Editing an antibody Fv against a Serratia Lar family protein

The target is a Lar family restriction alleviation protein from Serratia: MATELRPCRVCRRNDELLIIKTAAYVTVFCDRCGSSLSNTGIKPATKEEAIAAWNKLTRDEPREDA

The starting Fv is: VH: QVQLQESGPGLVKPSETLSLTCTVSGGLILSPLFSWGWIRQPPGKGLEWIGSIDHGGGTNYNPSLKSRVTISVDTSKNQFSLKMNSMTAADTAVYYCARENNPIERVSKGQWTYFILYWGQGTLVTVSS VL: QSALTQPPSVSGAPGQRVAISCTGSSANIGGGYAAHWYQQLPRTAPKLLIYGNDERPSGVPDRFSGSQSGTSASLVITGLQPEDEADYFCQSYDNSLNAAVFGTGTKVTVL

Predicted structure:
């Protein structure tokens, strides 16, 4: 199963998501509203780990209808 | 509005250590979007990327220079620095500091970008006895 | 694969077209890492000219264009002007080195 990024938890869009590779870690950033995985203190080592961590944040919230 | 200014000695003796500082104004060294880097250019020659430091202190170095280069950041002064050991005449160059846009994949396009929009004015460092 | 290869020089008369090649590898340009281009006028810092293979920053004339195919990129200058006489560098990210890599540089001479 291909893992896709879930929509941003704040703006509910997925068309401006960035994957950012720093020297130390990979993170996900919403270019529309500035929400970022790095604000949570999680420092994934890979793109795949960053996607999984981002998607887990959405899974832990109550589901909302669009 | 981001401005970068190099400072340090213009003359270094062979075998000594170069120490340069870049002062950042108009922005803070805190965003995951950017790294802070050093690039050099020997007179009449091409550009050579030396290395960079991210907002959390993680570093990447040009493999050919890694053994003698250290880049550091002082967030309280909004500065980052280059140390290069064991200088020789071959290290004579203009040294630029820069704000680099970290490798970024815009997911909708599947393309990675990593470029430099803001450069310092450069400072000539001459290695001479 | 530590540098991108460019021709050392190209030349053209005013109004002519010149093209500059930038040859990389599957670790950089060919691996989805976009090519970027810088213009360096004499005694000045490089200036970003093209990013993301083909995008122009605000203020760059449309006579400058970029493209990418395979492991190579190209900068084209049409309507060559005397002020275009400068050094041009391509740049990408090399995933195998975890590093920025610059091209060898091309001097454009306006005849």
């Amino acid at each position: 199963m291909a893992t896709e990024l879930r929509p941003c938890r704040v703006c509910r869009r997925n068309d401006e998501l960035l994957i950012i590779k720093t020297a130390a870690y990979v993170t996900v950033f919403c270019d529309r509203c500035g929400s970022s995985l790095s604000n949570t203190g999680i420092k994934p080592a890979t793109k795949e780990e960053a996607i999984a961590a981002w998607n887990k944040l959405t899974r832990d919230e109550p589901r909302e209808d669009a | 509005q981001v401005q970068l200014q190099e400072s340090g000695p213009g003359l270094v003796k062979p075998s000594e250590t170069l120490s340069l500082t870049c002062t950042v104004s108009g922005g803070l060294i805190l965003s995951p979007l950017f790294s802070w880097g050093w690039i050099r250019q020997p007179p009449g020659k091409g550009l050579e990327w030396i290395g960079s430091i991210d907002h959390g202190g993680g570093t990447n170095y040009n493999p050919s220079l890694k053994s003698r280069v250290t880049i550091s950041v002082d967030t309280s002064k909004n500065q980052f620095s280059l140390k290069m050991n064991s200088m020789t005449a071959a290290d004579t160059a203009v040294y630029y500091c820069a704000r680099e846009n970290n490798p970024i994949e815009r997911v909708s396009k599947g393309q990675w970008t990593y470029f430099i929009l803001y450069w310092g004015q450069g400072t000539l460092v001459t290695v001479s006895s | 694969q530590s540098a991108l290869t460019q021709p050392p020089s190209v030349s053209g008369a005013p109004g002519q077209r010149v093209a500059i090649s930038c040859t990389g590898s599957s670790a950089n340009i060919g691996g989805g890492y976009a090519a970027h281009w810088y213009q360096q006028l004499p005694r000045t810092a490089p200036k970003l000219l093209i990013y993301g293979n083909d995008e122009r920053p605000s203020g760059v004339p449309d006579r400058f264009s970029g493209s990418q195919s395979g492991t190579s990129a190209s900068l084209v200058i049409t309507g060559l002007q005397p002020e275009d006489e400068a050094d041009y560098f391509c740049q990408s990210y090399d995933n195998s080195l975890n590093a920025a890599v610059f091209g060898t540089g091309t001097k454009v001479t306006v005849l």

The site centres on the target's L17 to K21 strand, the following T22 to Y25 loop and nearby F29. CDR-H3 pairs with the strand through backbone hydrogen bonds, CDR-H1 covers I20 and F29, and CDR-H2 meets the loop.

Binder residues carry H: or L: for the heavy or light chain and are numbered sequentially along each; target residues have no prefix. All structures and binding effects here are computed, not measured.

1. H:R106V replaces a CDR-H3 arginine that forms salt bridges with E16 and D31 and rests on L18. The edit renders the binder less sticky in the prediction. No reliable pose emerges, but a nonpolar side chain probably suits this charged patch poorly. The starting design remains the current lead.

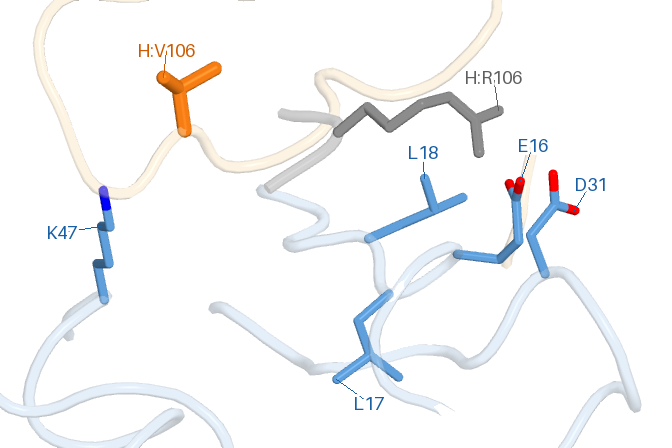
H:R106V laid onto the earlier pose near E16, L17, L18, D31 and K47, with the old side chain gray, the new orange and target residues blue. The close-ups each come from a single predicted structure, whose polar contacts are dashed; a bond that most other predictions lack is treated as absent in the text.

2. H:P103K/H:W112I changes a CDR-H3 proline whose backbone pairs with K21 and a tryptophan lying against I19. Here the pair keeps predicted binding about steady and is not retained. The lysine preserves the backbone bond and adds packing against K21, perhaps offsetting the lost I19 contact and the lost L:Y93 hydrogen bond to K21.

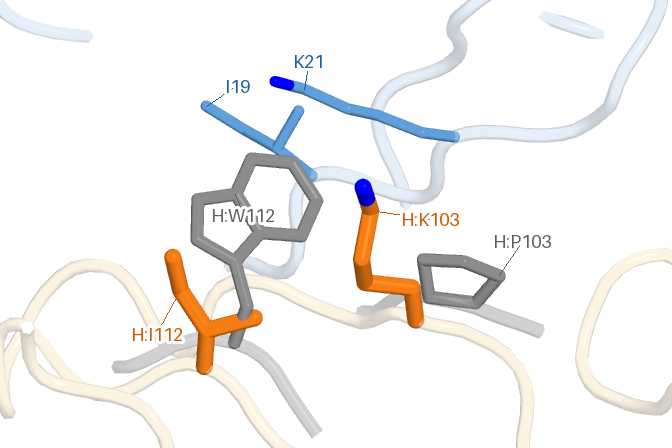
H:P103K/H:W112I with target I19 and K21.

3. H:N102A/H:R106D alters the CDR-H3 asparagine against I20 and the arginine bridging E16 and D31. The modelled interaction roughly keeps the strength of the current lead, which stays. The alanine only grazes I20, the aspartate makes no lasting contact, and hydrogen bonds to T22 and L17 disappear. These losses leave the outcome unexplained, but suggest the salt bridges are dispensable here.

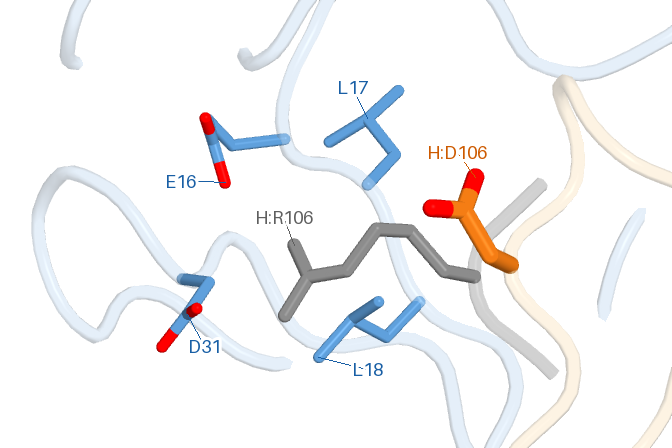
H:R106D with target E16, L17, L18 and D31.

4. H:P32I/H:S108A replaces a CDR-H1 proline that skims I20, T22, Y25, T27 and S38, and a CDR-H3 serine that brushes D15. With both introduced, predicted binding improves, and this becomes the current lead. The isoleucine settles against I20, Y25, T27 and F29, while the alanine still only brushes D15. Better hydrophobic packing is plausible, though neither edit is tested alone.

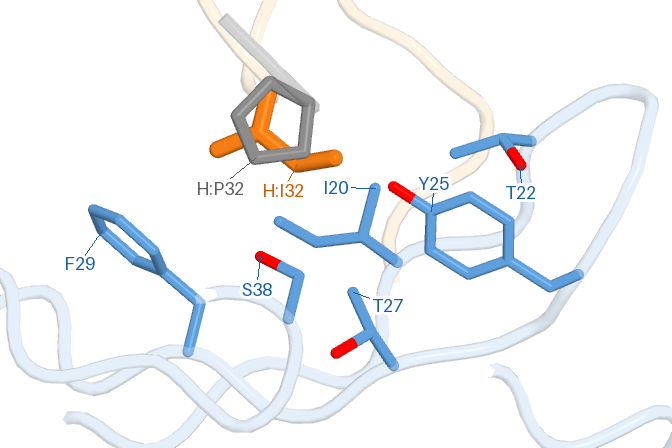
H:P32I with target I20, T22, Y25, T27, F29 and S38.

5. H:D54N neutralizes a CDR-H2 aspartate hydrogen-bonded to the A23 backbone. Incorporating it is expected to reduce affinity, so it is dropped. The asparagine hardly reaches T22 and A23, and L:N98 loses a hydrogen bond to K21. A carboxylate is probably the better acceptor for this loop's backbone.

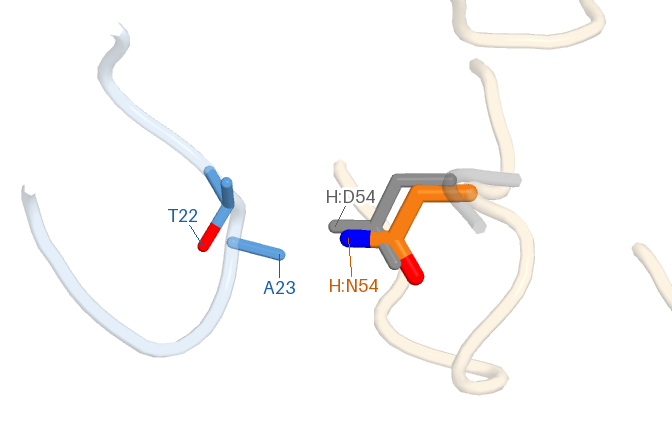
H:D54N with target T22 and A23.

6. H:N102K/L:Y93E changes the asparagine on I20 and a CDR-L3 tyrosine now only grazing K21. The pair leaves the modelled binder less sticky and is set aside. The glutamate forms a salt bridge with K21 and the lysine contacts I20 and T22, but H:V107 loses its backbone bond to L17. Disturbed strand pairing may outweigh the gains, and either edit could be responsible.

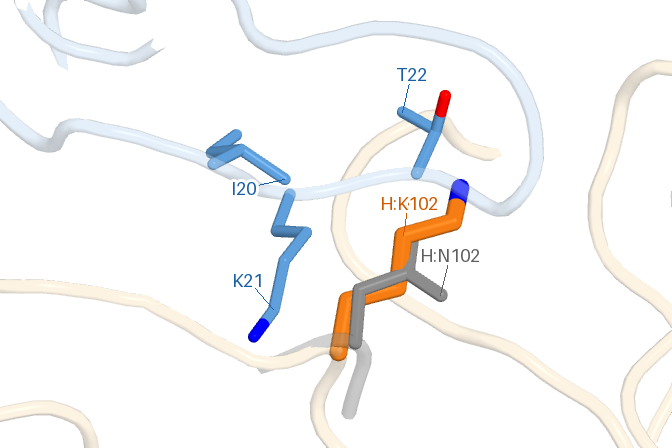
H:N102K with target I20, K21 and T22.

7. H:N102Y changes only that asparagine against I20. Here the edit lowers predicted binding, and the current lead stands. The ring contacts I20 and T22, while H:I32 loses I20 and T27, suggesting that extra bulk crowds CDR-H1.

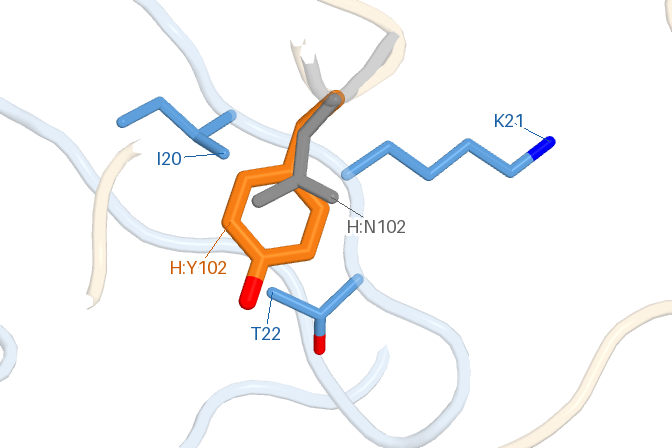
H:N102Y with target I20, K21 and T22.

8. H:L33F enlarges a CDR-H1 leucine resting on F29. The computed interaction gains strength, making this the current lead. The phenylalanine spans I20 and F29, although H:I32 gives up F29 and H:N102 eases off I20. An aromatic ring probably covers this hydrophobic patch more fully.

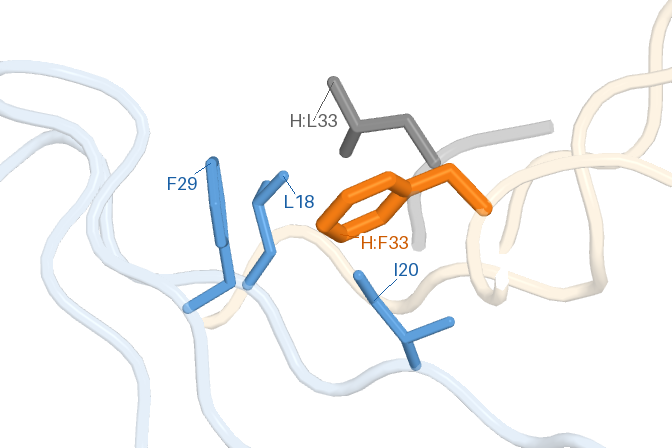
H:L33F with target L18, I20 and F29.

9. H:A108N replaces the alanine that brushes D15. When it is introduced, predicted binding declines, so alanine stays. The asparagine touches D15 just as lightly, and the contacts offer no explanation.

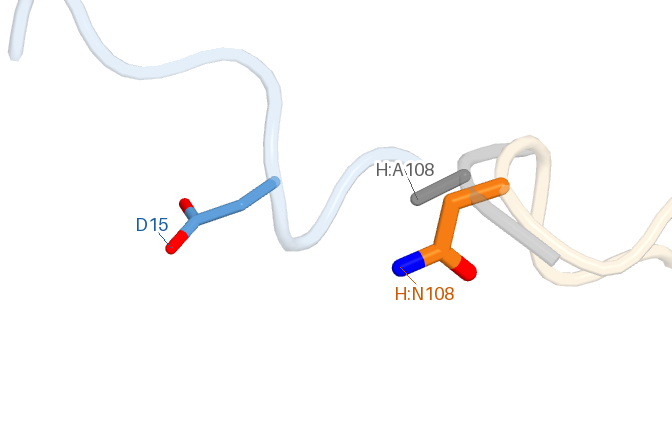
H:A108N with target D15.

10. H:H55D replaces a CDR-H2 histidine lying against T22 and Y25. Incorporating it is predicted to boost affinity, and it is carried forward. The aspartate hydrogen-bonds to Y25, neighbouring H:D54 gains bonds to T22 and the A24 backbone, and H:I32 regains F29. The smaller acceptor may let the two loops fit more closely.

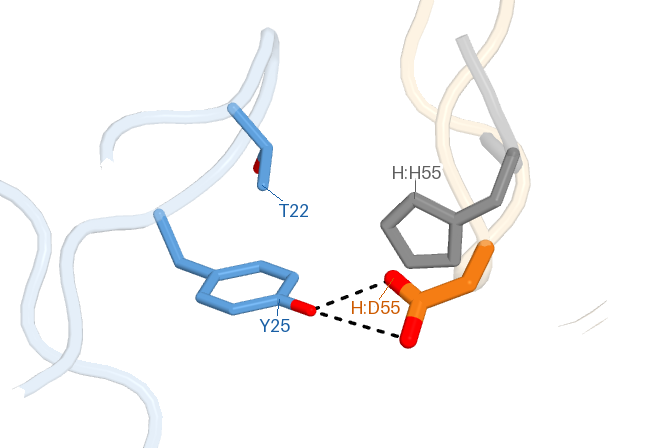
H:H55D with target T22 and Y25.

11. H:I32V trims one carbon from the isoleucine on I20 and F29. The modelled binder is about as sticky as before, and isoleucine stays. Valine keeps I20 and trades F29 for Y25, apparently an even exchange.

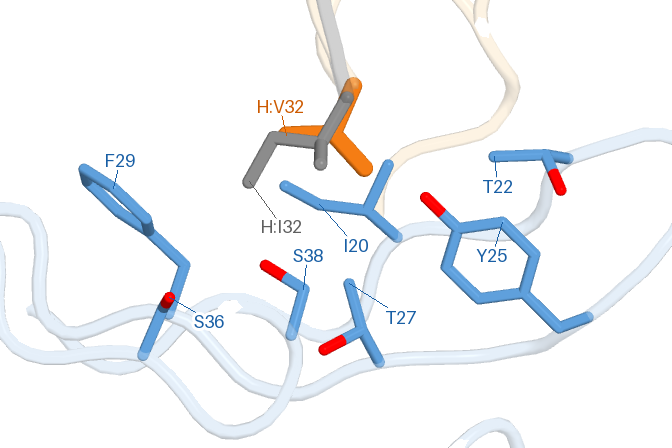
H:I32V with target I20, T22, Y25, T27, F29, S36 and S38.

12. H:F33H swaps the phenylalanine on I20 and F29 for a more polar ring. Here the edit lowers computed binding and is discarded. Histidine keeps F29 but loses I20, and H:D54 loses its bonds to T22 and A24. The patch seems to need hydrophobic surface, beyond ring shape alone.

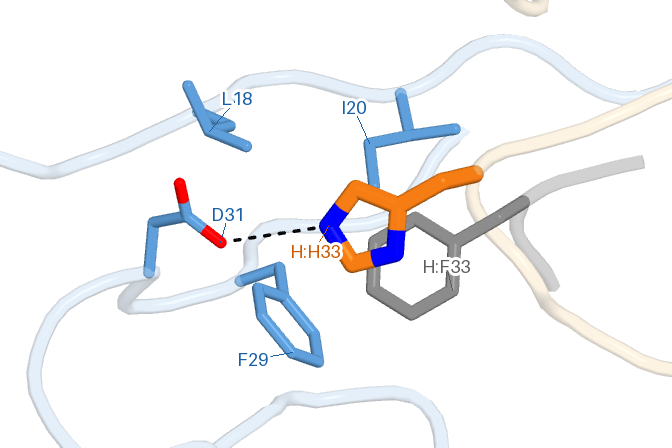
H:F33H with target L18, I20, F29 and D31.

13. H:R106L replaces the arginine, which in the current lead's model only skims L17 and L18. The predicted interaction loses a great deal of strength, so arginine stays. There is no dependable pose to interpret, but as with valine, a nonpolar side chain may be poorly suited to these surroundings.

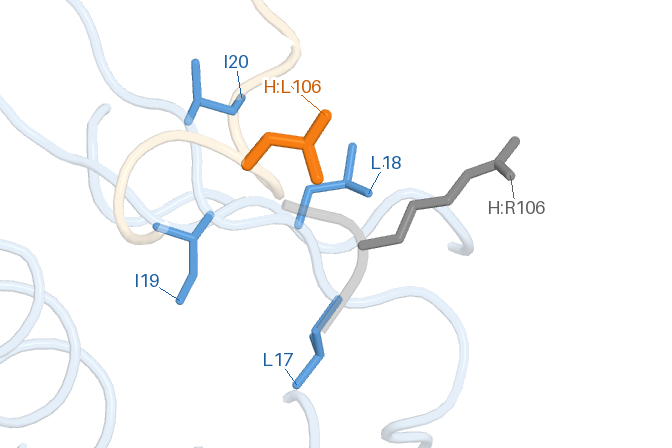
H:R106L laid onto the earlier pose, with target L17, L18, I19 and I20.

14. H:N102L replaces an asparagine now lightly touching I20, K21 and T22. When it enters the current lead, predicted binding declines sharply, and it is dropped. Leucine presses against I20 and T22, while H:I32 loses I20 and H:D54 loses T22. Again, a bulkier residue appears to displace more useful contacts.

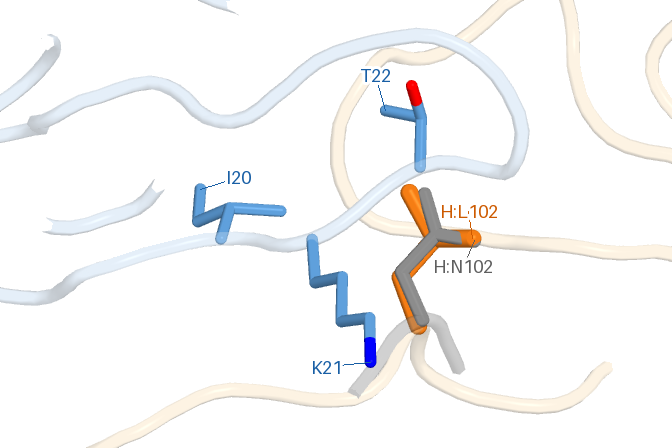
H:N102L with target I20, K21 and T22.

15. H:G56I adds a side chain at a CDR-H2 glycine with no consistent target contact. Incorporating it is expected to raise affinity, and this becomes the current lead. The isoleucine lies against A24 and Y25, and H:D55 adds packing with Y25. Burying more of the target loop is the likely benefit.

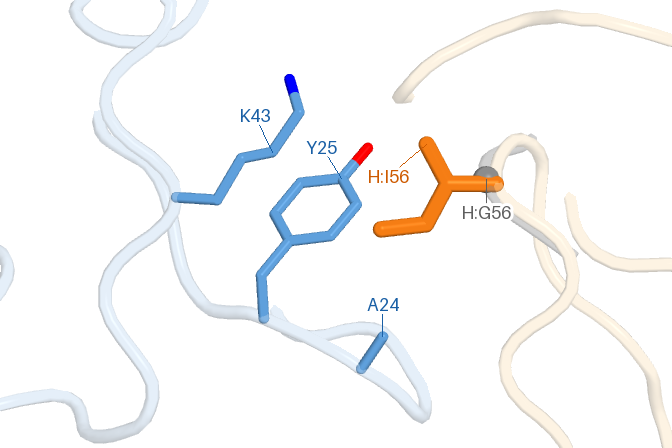
H:G56I with target A24, Y25 and K43.

16. H:I32V shortens the isoleucine on I20 and F29 again, now with H:I56 present. The edit leaves predicted stickiness essentially unchanged and is not kept. Valine contacts I20 and Y25, while H:D54 and H:N60 pick up A23. Either branched side chain seems to fit.

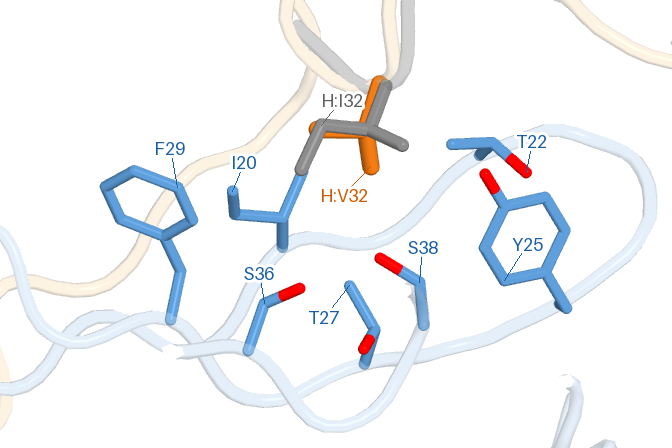
H:I32V with target I20, T22, Y25, T27, F29, S36 and S38.

17. H:I32V/H:G58R changes the same isoleucine on I20 and F29, plus a CDR-H2 glycine grazing A23 and A24. Here the pair lowers predicted binding, and the current lead stands. Valine again contacts I20 and Y25, and arginine lies against A23 and A24. Since valine alone is neutral, the arginine is the likely cause. Its added contacts do not explain the decline, though the loop may need glycine's flexibility.

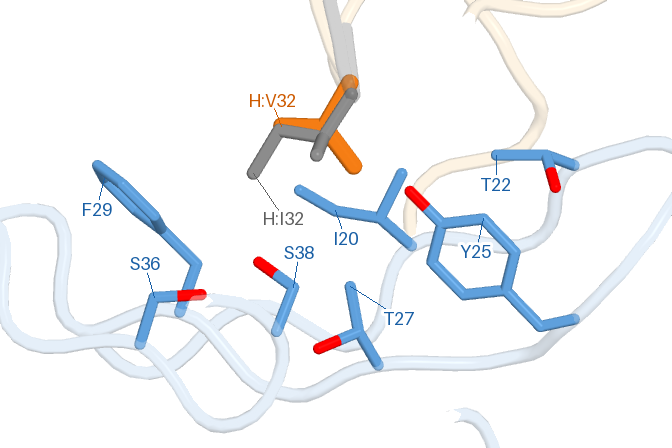
H:I32V with target I20, T22, Y25, T27, F29, S36 and S38.

The best design comes from trial 15 and carries H:P32I/H:L33F/H:H55D/H:G56I/H:S108A. It has a confidently modelled interface and is predicted to bind far better than the start.

Its sequence is: VH: QVQLQESGPGLVKPSETLSLTCTVSGGLILSIFFSWGWIRQPPGKGLEWIGSIDDIGGTNYNPSLKSRVTISVDTSKNQFSLKMNSMTAADTAVYYCARENNPIERVAKGQWTYFILYWGQGTLVTVSS VL: QSALTQPPSVSGAPGQRVAISCTGSSANIGGGYAAHWYQQLPRTAPKLLIYGNDERPSGVPDRFSGSQSGTSASLVITGLQPEDEADYFCQSYDNSLNAAVFGTGTKVTVL

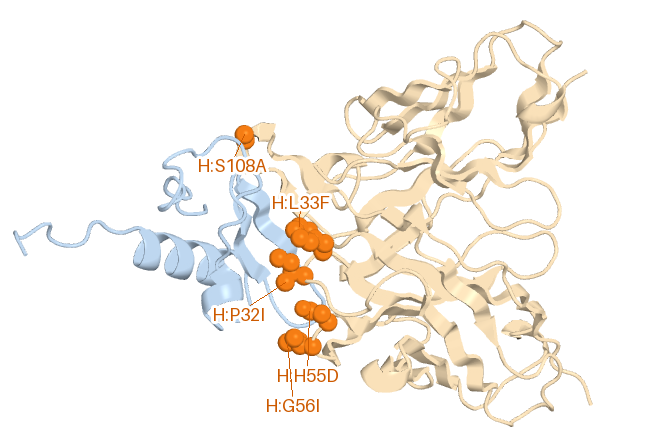
The final complex, with the target pale blue, the binder pale orange and side chains that differ from the start as orange spheres.

Against this target, the predictions favor hydrophobic cover around I20 and F29, with isoleucine or valine at H:32 and phenylalanine at H:33. At the T22 to Y25 loop, they favor aspartates at H:54 and H:55 for hydrogen bonding and isoleucine at H:56 for packing.

The favored design also keeps the backbones of H:P103, H:E105 and H:V107 paired with K21, I19 and L17. Around them, H:I104 and H:W112 supply packing, L:Y93 hydrogen-bonds to K21, and salt bridges join H:E105 to K47 and H:R106 to E16 and D31.

The predictions argue against valine or leucine at H:106, anything bulkier than asparagine at H:102, histidine at H:33, asparagine at H:54 or H:108, and probably arginine at H:58. New contacts appear to help little when they come at the expense of the backbone pairing or of neighbours that already fit well.